Researcher: This site on lysozyme mixes acidic side chains, exposed backbone and hydrophobic patches, so a binder has to cover greasy surface while compensating any polar groups it takes away from water.

The target sequence is: MPPGELRMGDLGLDLIRHFEGFESEAYQDSVGVWTIGYGHTSNVRSGMVVTDGEAAQLLRGDVRDSAVAVQRRVEVPMLQQEFDALVSWTFNLGQGNLKASTLLKELNAGEHGKVPNEMRRWTRAGGEILDGLVRRRNSEANLWATGELKFDA

The starting design, a 91-residue minibinder, is: MTDEEIARFLRSLPVSAEDLDKAARSLAFGLEPGLDLNNLRRILRMQIGSSEDQRPLIAFVLEAFERGKDDPAEGERVIRILREEARRKRQ

Modeller: The structures and binding outcomes here are all computational estimates, and none has been measured.

Researcher: Is I79R expected to increase the binder's affinity for the target?

Modeller: No; essentially no change is expected. Position 79, in the binder's fifth helix, makes no consistent target contact as either isoleucine or arginine, so the new charge apparently finds no partner. The starting design remains the current lead.

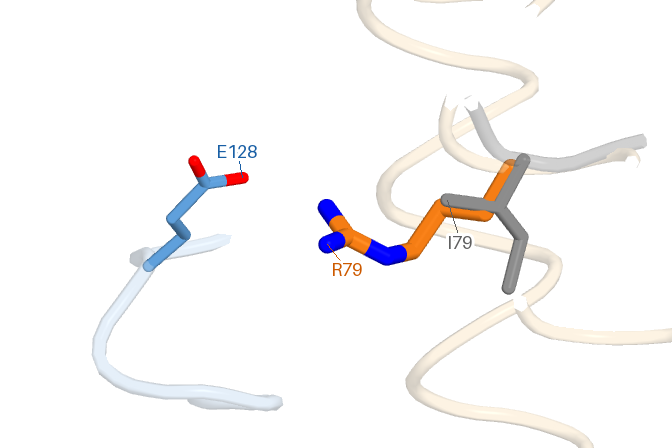
I79R is shown with target E128, with the old side chain gray, the new one orange and target residues blue. Only one of the repeated predictions is pictured each time, with dashes for its possible hydrogen bonds; only those that persist from model to model count as bonds in the text.

Researcher: Could you tell me whether L62Y improves affinity?

Modeller: No, predicted affinity drops sharply. L62, in the binder's fourth helix, only grazes target D29, and with tyrosine the binder cannot be placed reliably on the target. The larger ring may not fit, but there are no dependable contacts to confirm that.

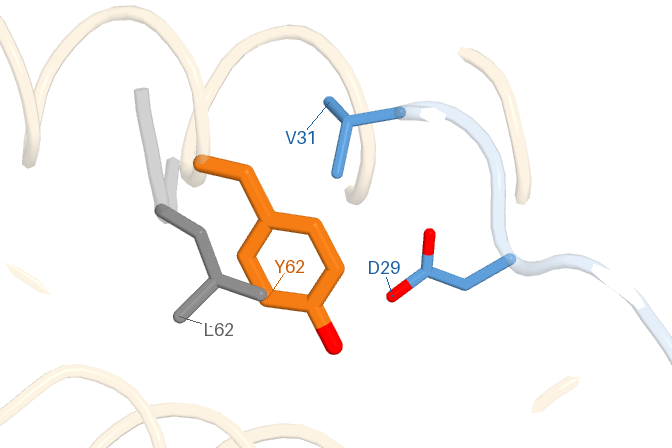
L62Y is shown with target D29 and V31.

Researcher: Tell me what R55W does to affinity.

Modeller: It lowers predicted affinity greatly. R55, also in the fourth helix, lies against target Y27. Tryptophan might seem a natural partner for that ring, but this design yields no trustworthy binding arrangement. Perhaps a rigid indole cannot sit where flexible arginine does.

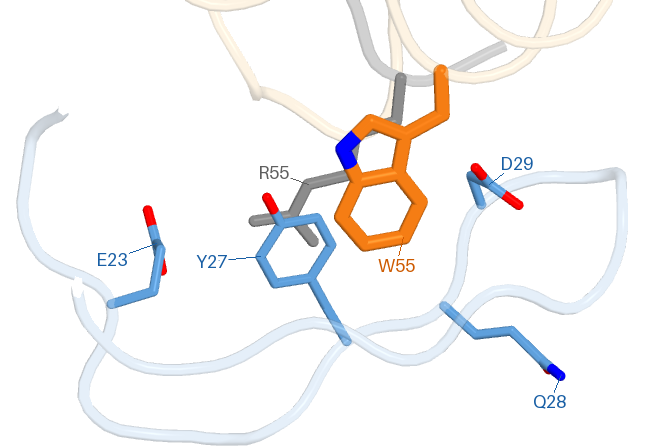
R55W is shown with target E23, Y27, Q28 and D29.

Researcher: Suppose someone swaps in R42F. Would that be an upgrade for binding?

Modeller: No, a large predicted downgrade. From the binder's third helix, R42 forms salt bridges with target E20 and D62, hydrogen-bonds to the backbone of Y38 and G39, and rests against F91. Phenylalanine offers neither charge nor hydrogen-bond donors, which probably explains why no convincing complex emerges.

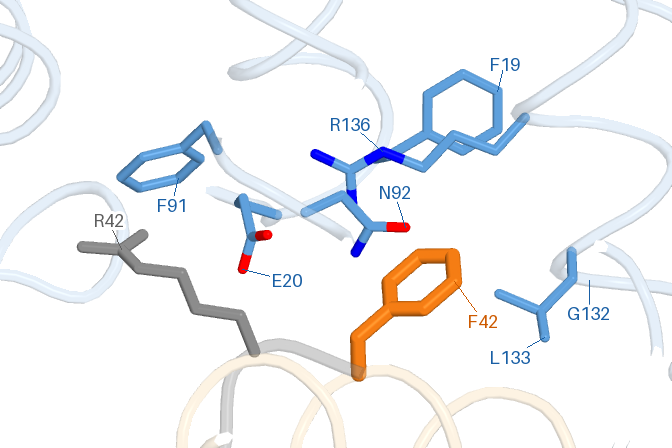
R42F is shown with target F19, E20, F91 and N92.

Researcher: Is M46L expected to increase affinity?

Modeller: Yes, an increase is expected. At this third-helix position, methionine and leucine both nestle against target F19, G132, L133 and R136, so the contacts alone don't explain the gain. Leucine may fill this largely nonpolar patch while giving up less flexibility. The M46L design becomes the current lead.

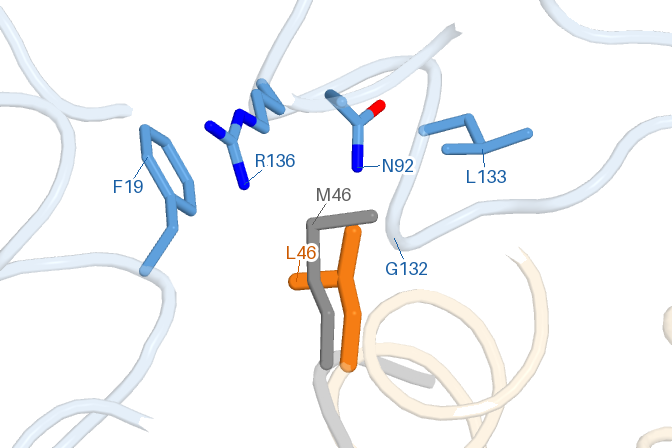
M46L is shown with target F19, G132, L133 and R136.

Researcher: Does Q47S improve on that lead's affinity?

Modeller: No, computed affinity drops steeply. Q47, in the binder's third helix, lies against target L130 and hydrogen-bonds to the backbone of G132 and L133. Serine seems too short: it loses those bonds and only brushes L130. Binder F29 also loses its contact with L130.

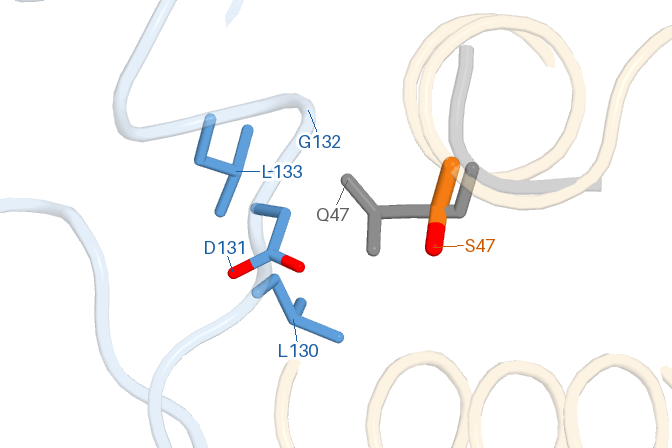
Q47S is shown with target L130, D131, G132 and L133.

Researcher: What does R45K do to affinity?

Modeller: It leaves predicted affinity about unchanged. In the current lead, R45 of the third helix forms a salt bridge with target D29. Lysine keeps it and adds a hydrogen bond to target Y27, while binder R41 gains contact with target T41. Either positive side chain seems adequate, and the lead retains arginine.

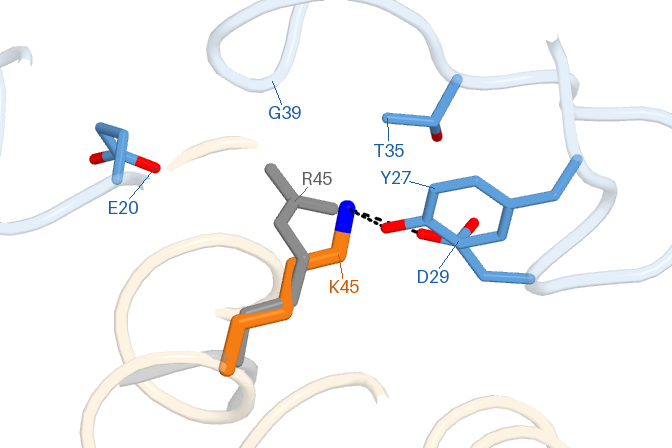
R45K is shown with target E20, Y27 and D29.

Researcher: Would swapping in F29M be an upgrade?

Modeller: No, a predicted downgrade. F29, in the binder's second helix, sits among target L93, R124, A125, L130 and L133. Methionine loses L93 and R124 while keeping the rest, suggesting that a slim hydrophobic chain covers this surface less well than a broad ring.

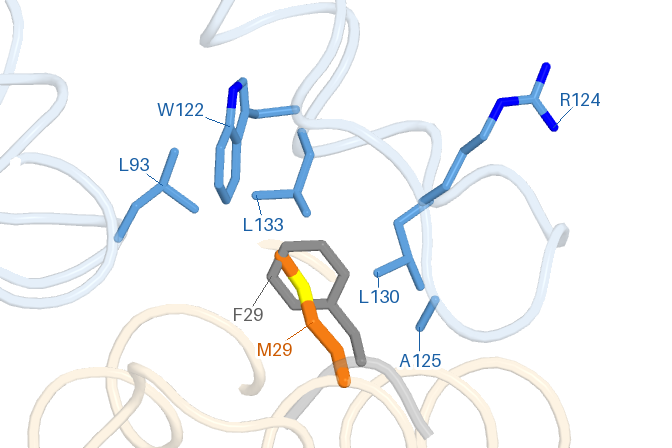
F29M is shown with target L93, R124, A125, L130 and L133.

Researcher: Should we expect Q47L to increase affinity?

Modeller: No; a large decrease is expected. Leucine touches target L130 and G132, but its side chain cannot make glutamine's hydrogen bonds, and it probably leaves polar backbone covered without a partner. Binder F29 also loses target L130, and binder L46 loses target L133 and R136, although binder R41 gains target T41.

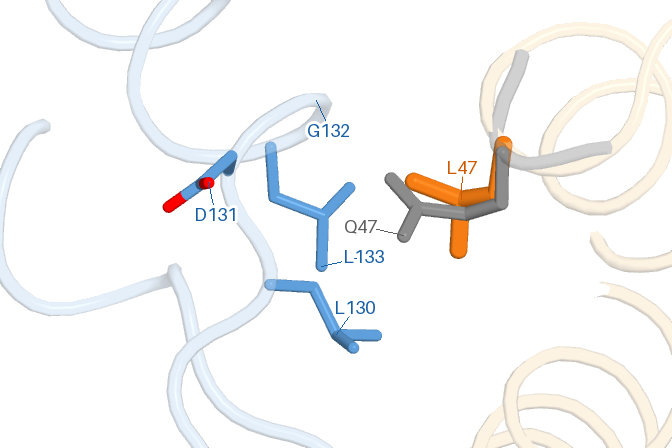
Q47L is shown with target L130, D131, G132 and L133.

Researcher: Can you tell me whether R41K improves affinity?

Modeller: No, modelled affinity falls a long way. R41, in the third helix, lies against target D29 and V33 and forms a salt bridge with D29. Lysine keeps the bridge but loses the packing, and binder R42 loses its bridge to target D62. Arginine's shape therefore seems to matter here as well as its charge.

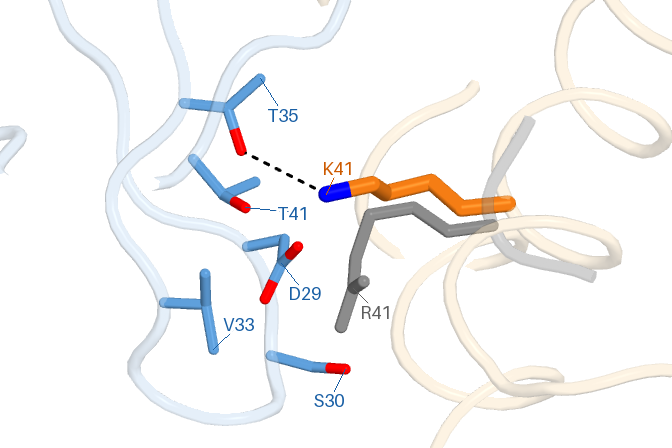
R41K is shown with target D29, S30 and V33.

Researcher: Tell me what R42K does to affinity.

Modeller: It lowers predicted affinity severely. Lysine still touches target E20 and F91, but the salt bridges to E20 and D62 and the backbone bonds to Y38 and G39 disappear. Its amine apparently cannot span the partners reached by arginine's broad, flat guanidinium group.

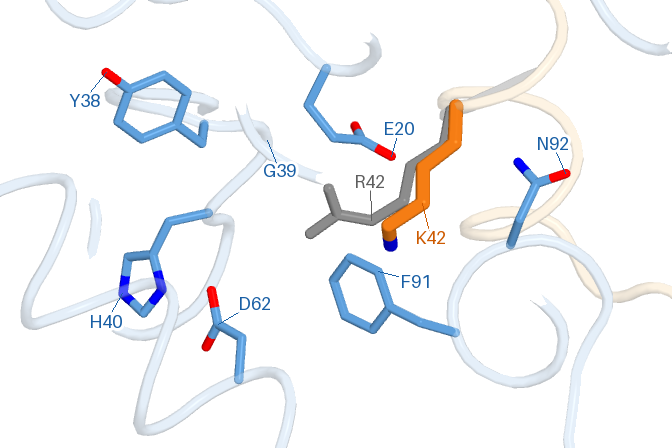
R42K is shown with target E20, Y38, G39, D62 and F91.

Researcher: Suppose the replacement is R42T. Is that an upgrade?

Modeller: No, a large computed downgrade. Threonine touches and hydrogen-bonds to target E20 but loses the rest of arginine's network, which is the likely cause. Elsewhere, binder R41 gains contact with target T41, and binder E18 comes close to target D131, where the like charges may repel.

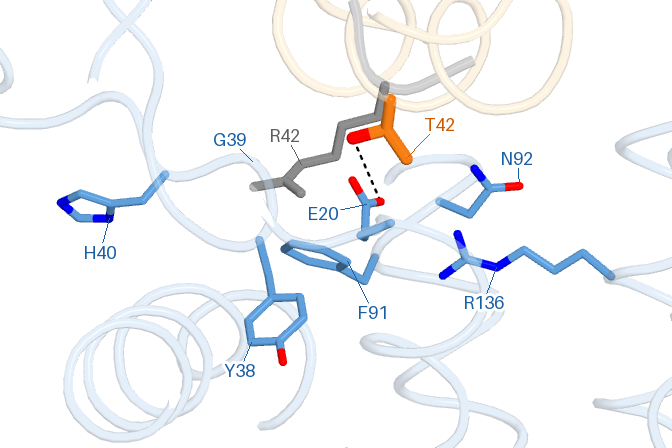
R42T is shown with target E20, Y38, G39 and F91.

Researcher: Is Q47E expected to increase affinity?

Modeller: Yes, an increase is expected. Glutamate keeps glutamine's contacts, adds packing against target G132 and hydrogen-bonds to the backbone of target D131 too. D131, G132 and L133 begin a target helix, where free backbone NH groups plausibly welcome a carboxylate. That would also explain why short serine and nonpolar leucine fare badly. Q47E joins M46L in the current lead.

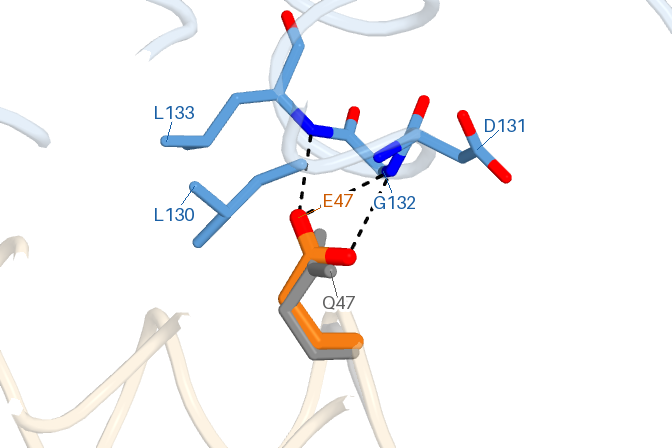
Q47E is shown with target L130, D131, G132 and L133.

Researcher: Does P33K improve affinity?

Modeller: Yes, predicted affinity improves. P33, in the binder's second helix, only skims target N97. K33 makes a backbone hydrogen bond to N97 and lies against target W122. Binder E32 gains contact with target A125 and a bond to the G126 backbone, while binder R41 gains packing against target V33. Removing proline frees a backbone NH and may let this segment settle closer, so the benefit need not come from charge. P33K is carried forward.

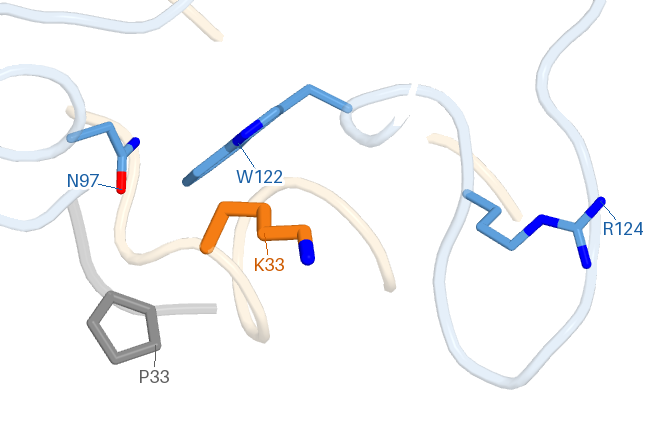
P33K is shown with target N97, W122 and R124.

Researcher: What does E32T do to affinity?

Modeller: It leaves modelled affinity roughly unchanged. Threonine at this second-helix position gives up the hydrogen bond to target G126 and scarcely reaches A125, suggesting that those glutamate contacts contribute little overall. The current lead keeps E32.

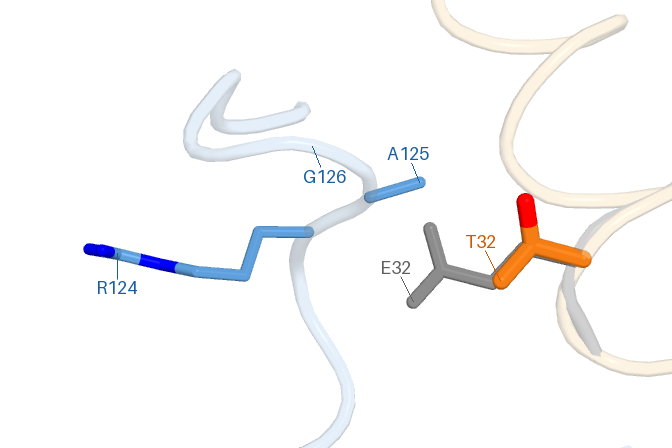
E32T is shown with target R124, A125 and G126.

Researcher: Suppose someone swaps in I43H. Would that be an upgrade?

Modeller: No, a large predicted downgrade. I43, in the third helix, rests against target L133. Histidine keeps that contact and adds a hydrogen bond to the backbone of target N92. However, binder F29 loses target W122, binder R41 loses its bond to target S30, and binder E47 loses packing against target G132. The polar ring may unsettle the surrounding interface.

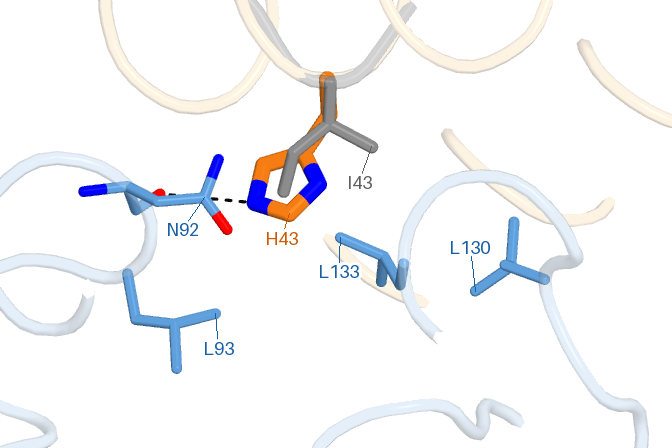
I43H is shown with target N92, L93, L130 and L133.

Researcher: Which design comes out best overall?

Modeller: The one carrying M46L, Q47E and P33K. It is predicted to bind far better than the starting design, and its interface is modelled with confidence.

Its sequence is: MTDEEIARFLRSLPVSAEDLDKAARSLAFGLEKGLDLNNLRRILRLEIGSSEDQRPLIAFVLEAFERGKDDPAEGERVIRILREEARRKRQ

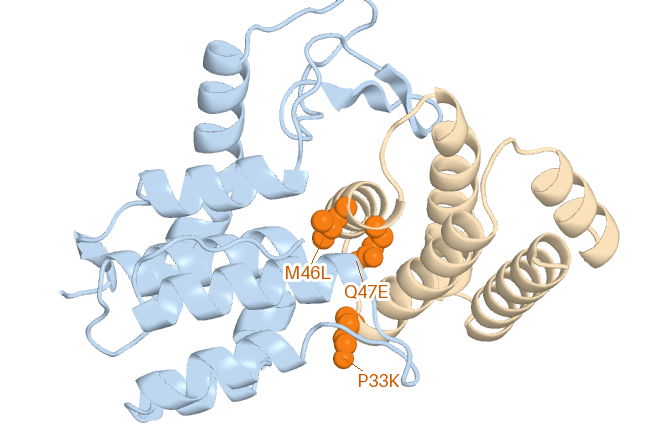
The final complex is shown with the target pale blue, the binder pale orange and the side chains of P33K, M46L and Q47E as orange spheres.

Researcher: So what does this target want from a binder?

Modeller: The predictions favor an interface centred on the binder's third helix. They favor arginine at 42 for target E20, D62 and the nearby backbone, and arginine at 41 for target D29 and V33. Lysine substitutes for neither, although it is tolerated at 45. At 47 they favor glutamate, reaching the start of the target helix around G132.

Around target L133, they favor hydrophobic binder residues: leucine at 46, isoleucine at 43 and phenylalanine at 29. Lysine is preferred to proline at binder position 33, while 32 and 79 seem indifferent to the replacements tried.

They argue against tryptophan at 55, tyrosine at 62, histidine at 43, and a short or nonpolar side chain at 47. Keeping a charge or adding a hydrogen bond does not by itself protect predicted affinity; the side chain also seems to need a shape that preserves its neighbours' contacts.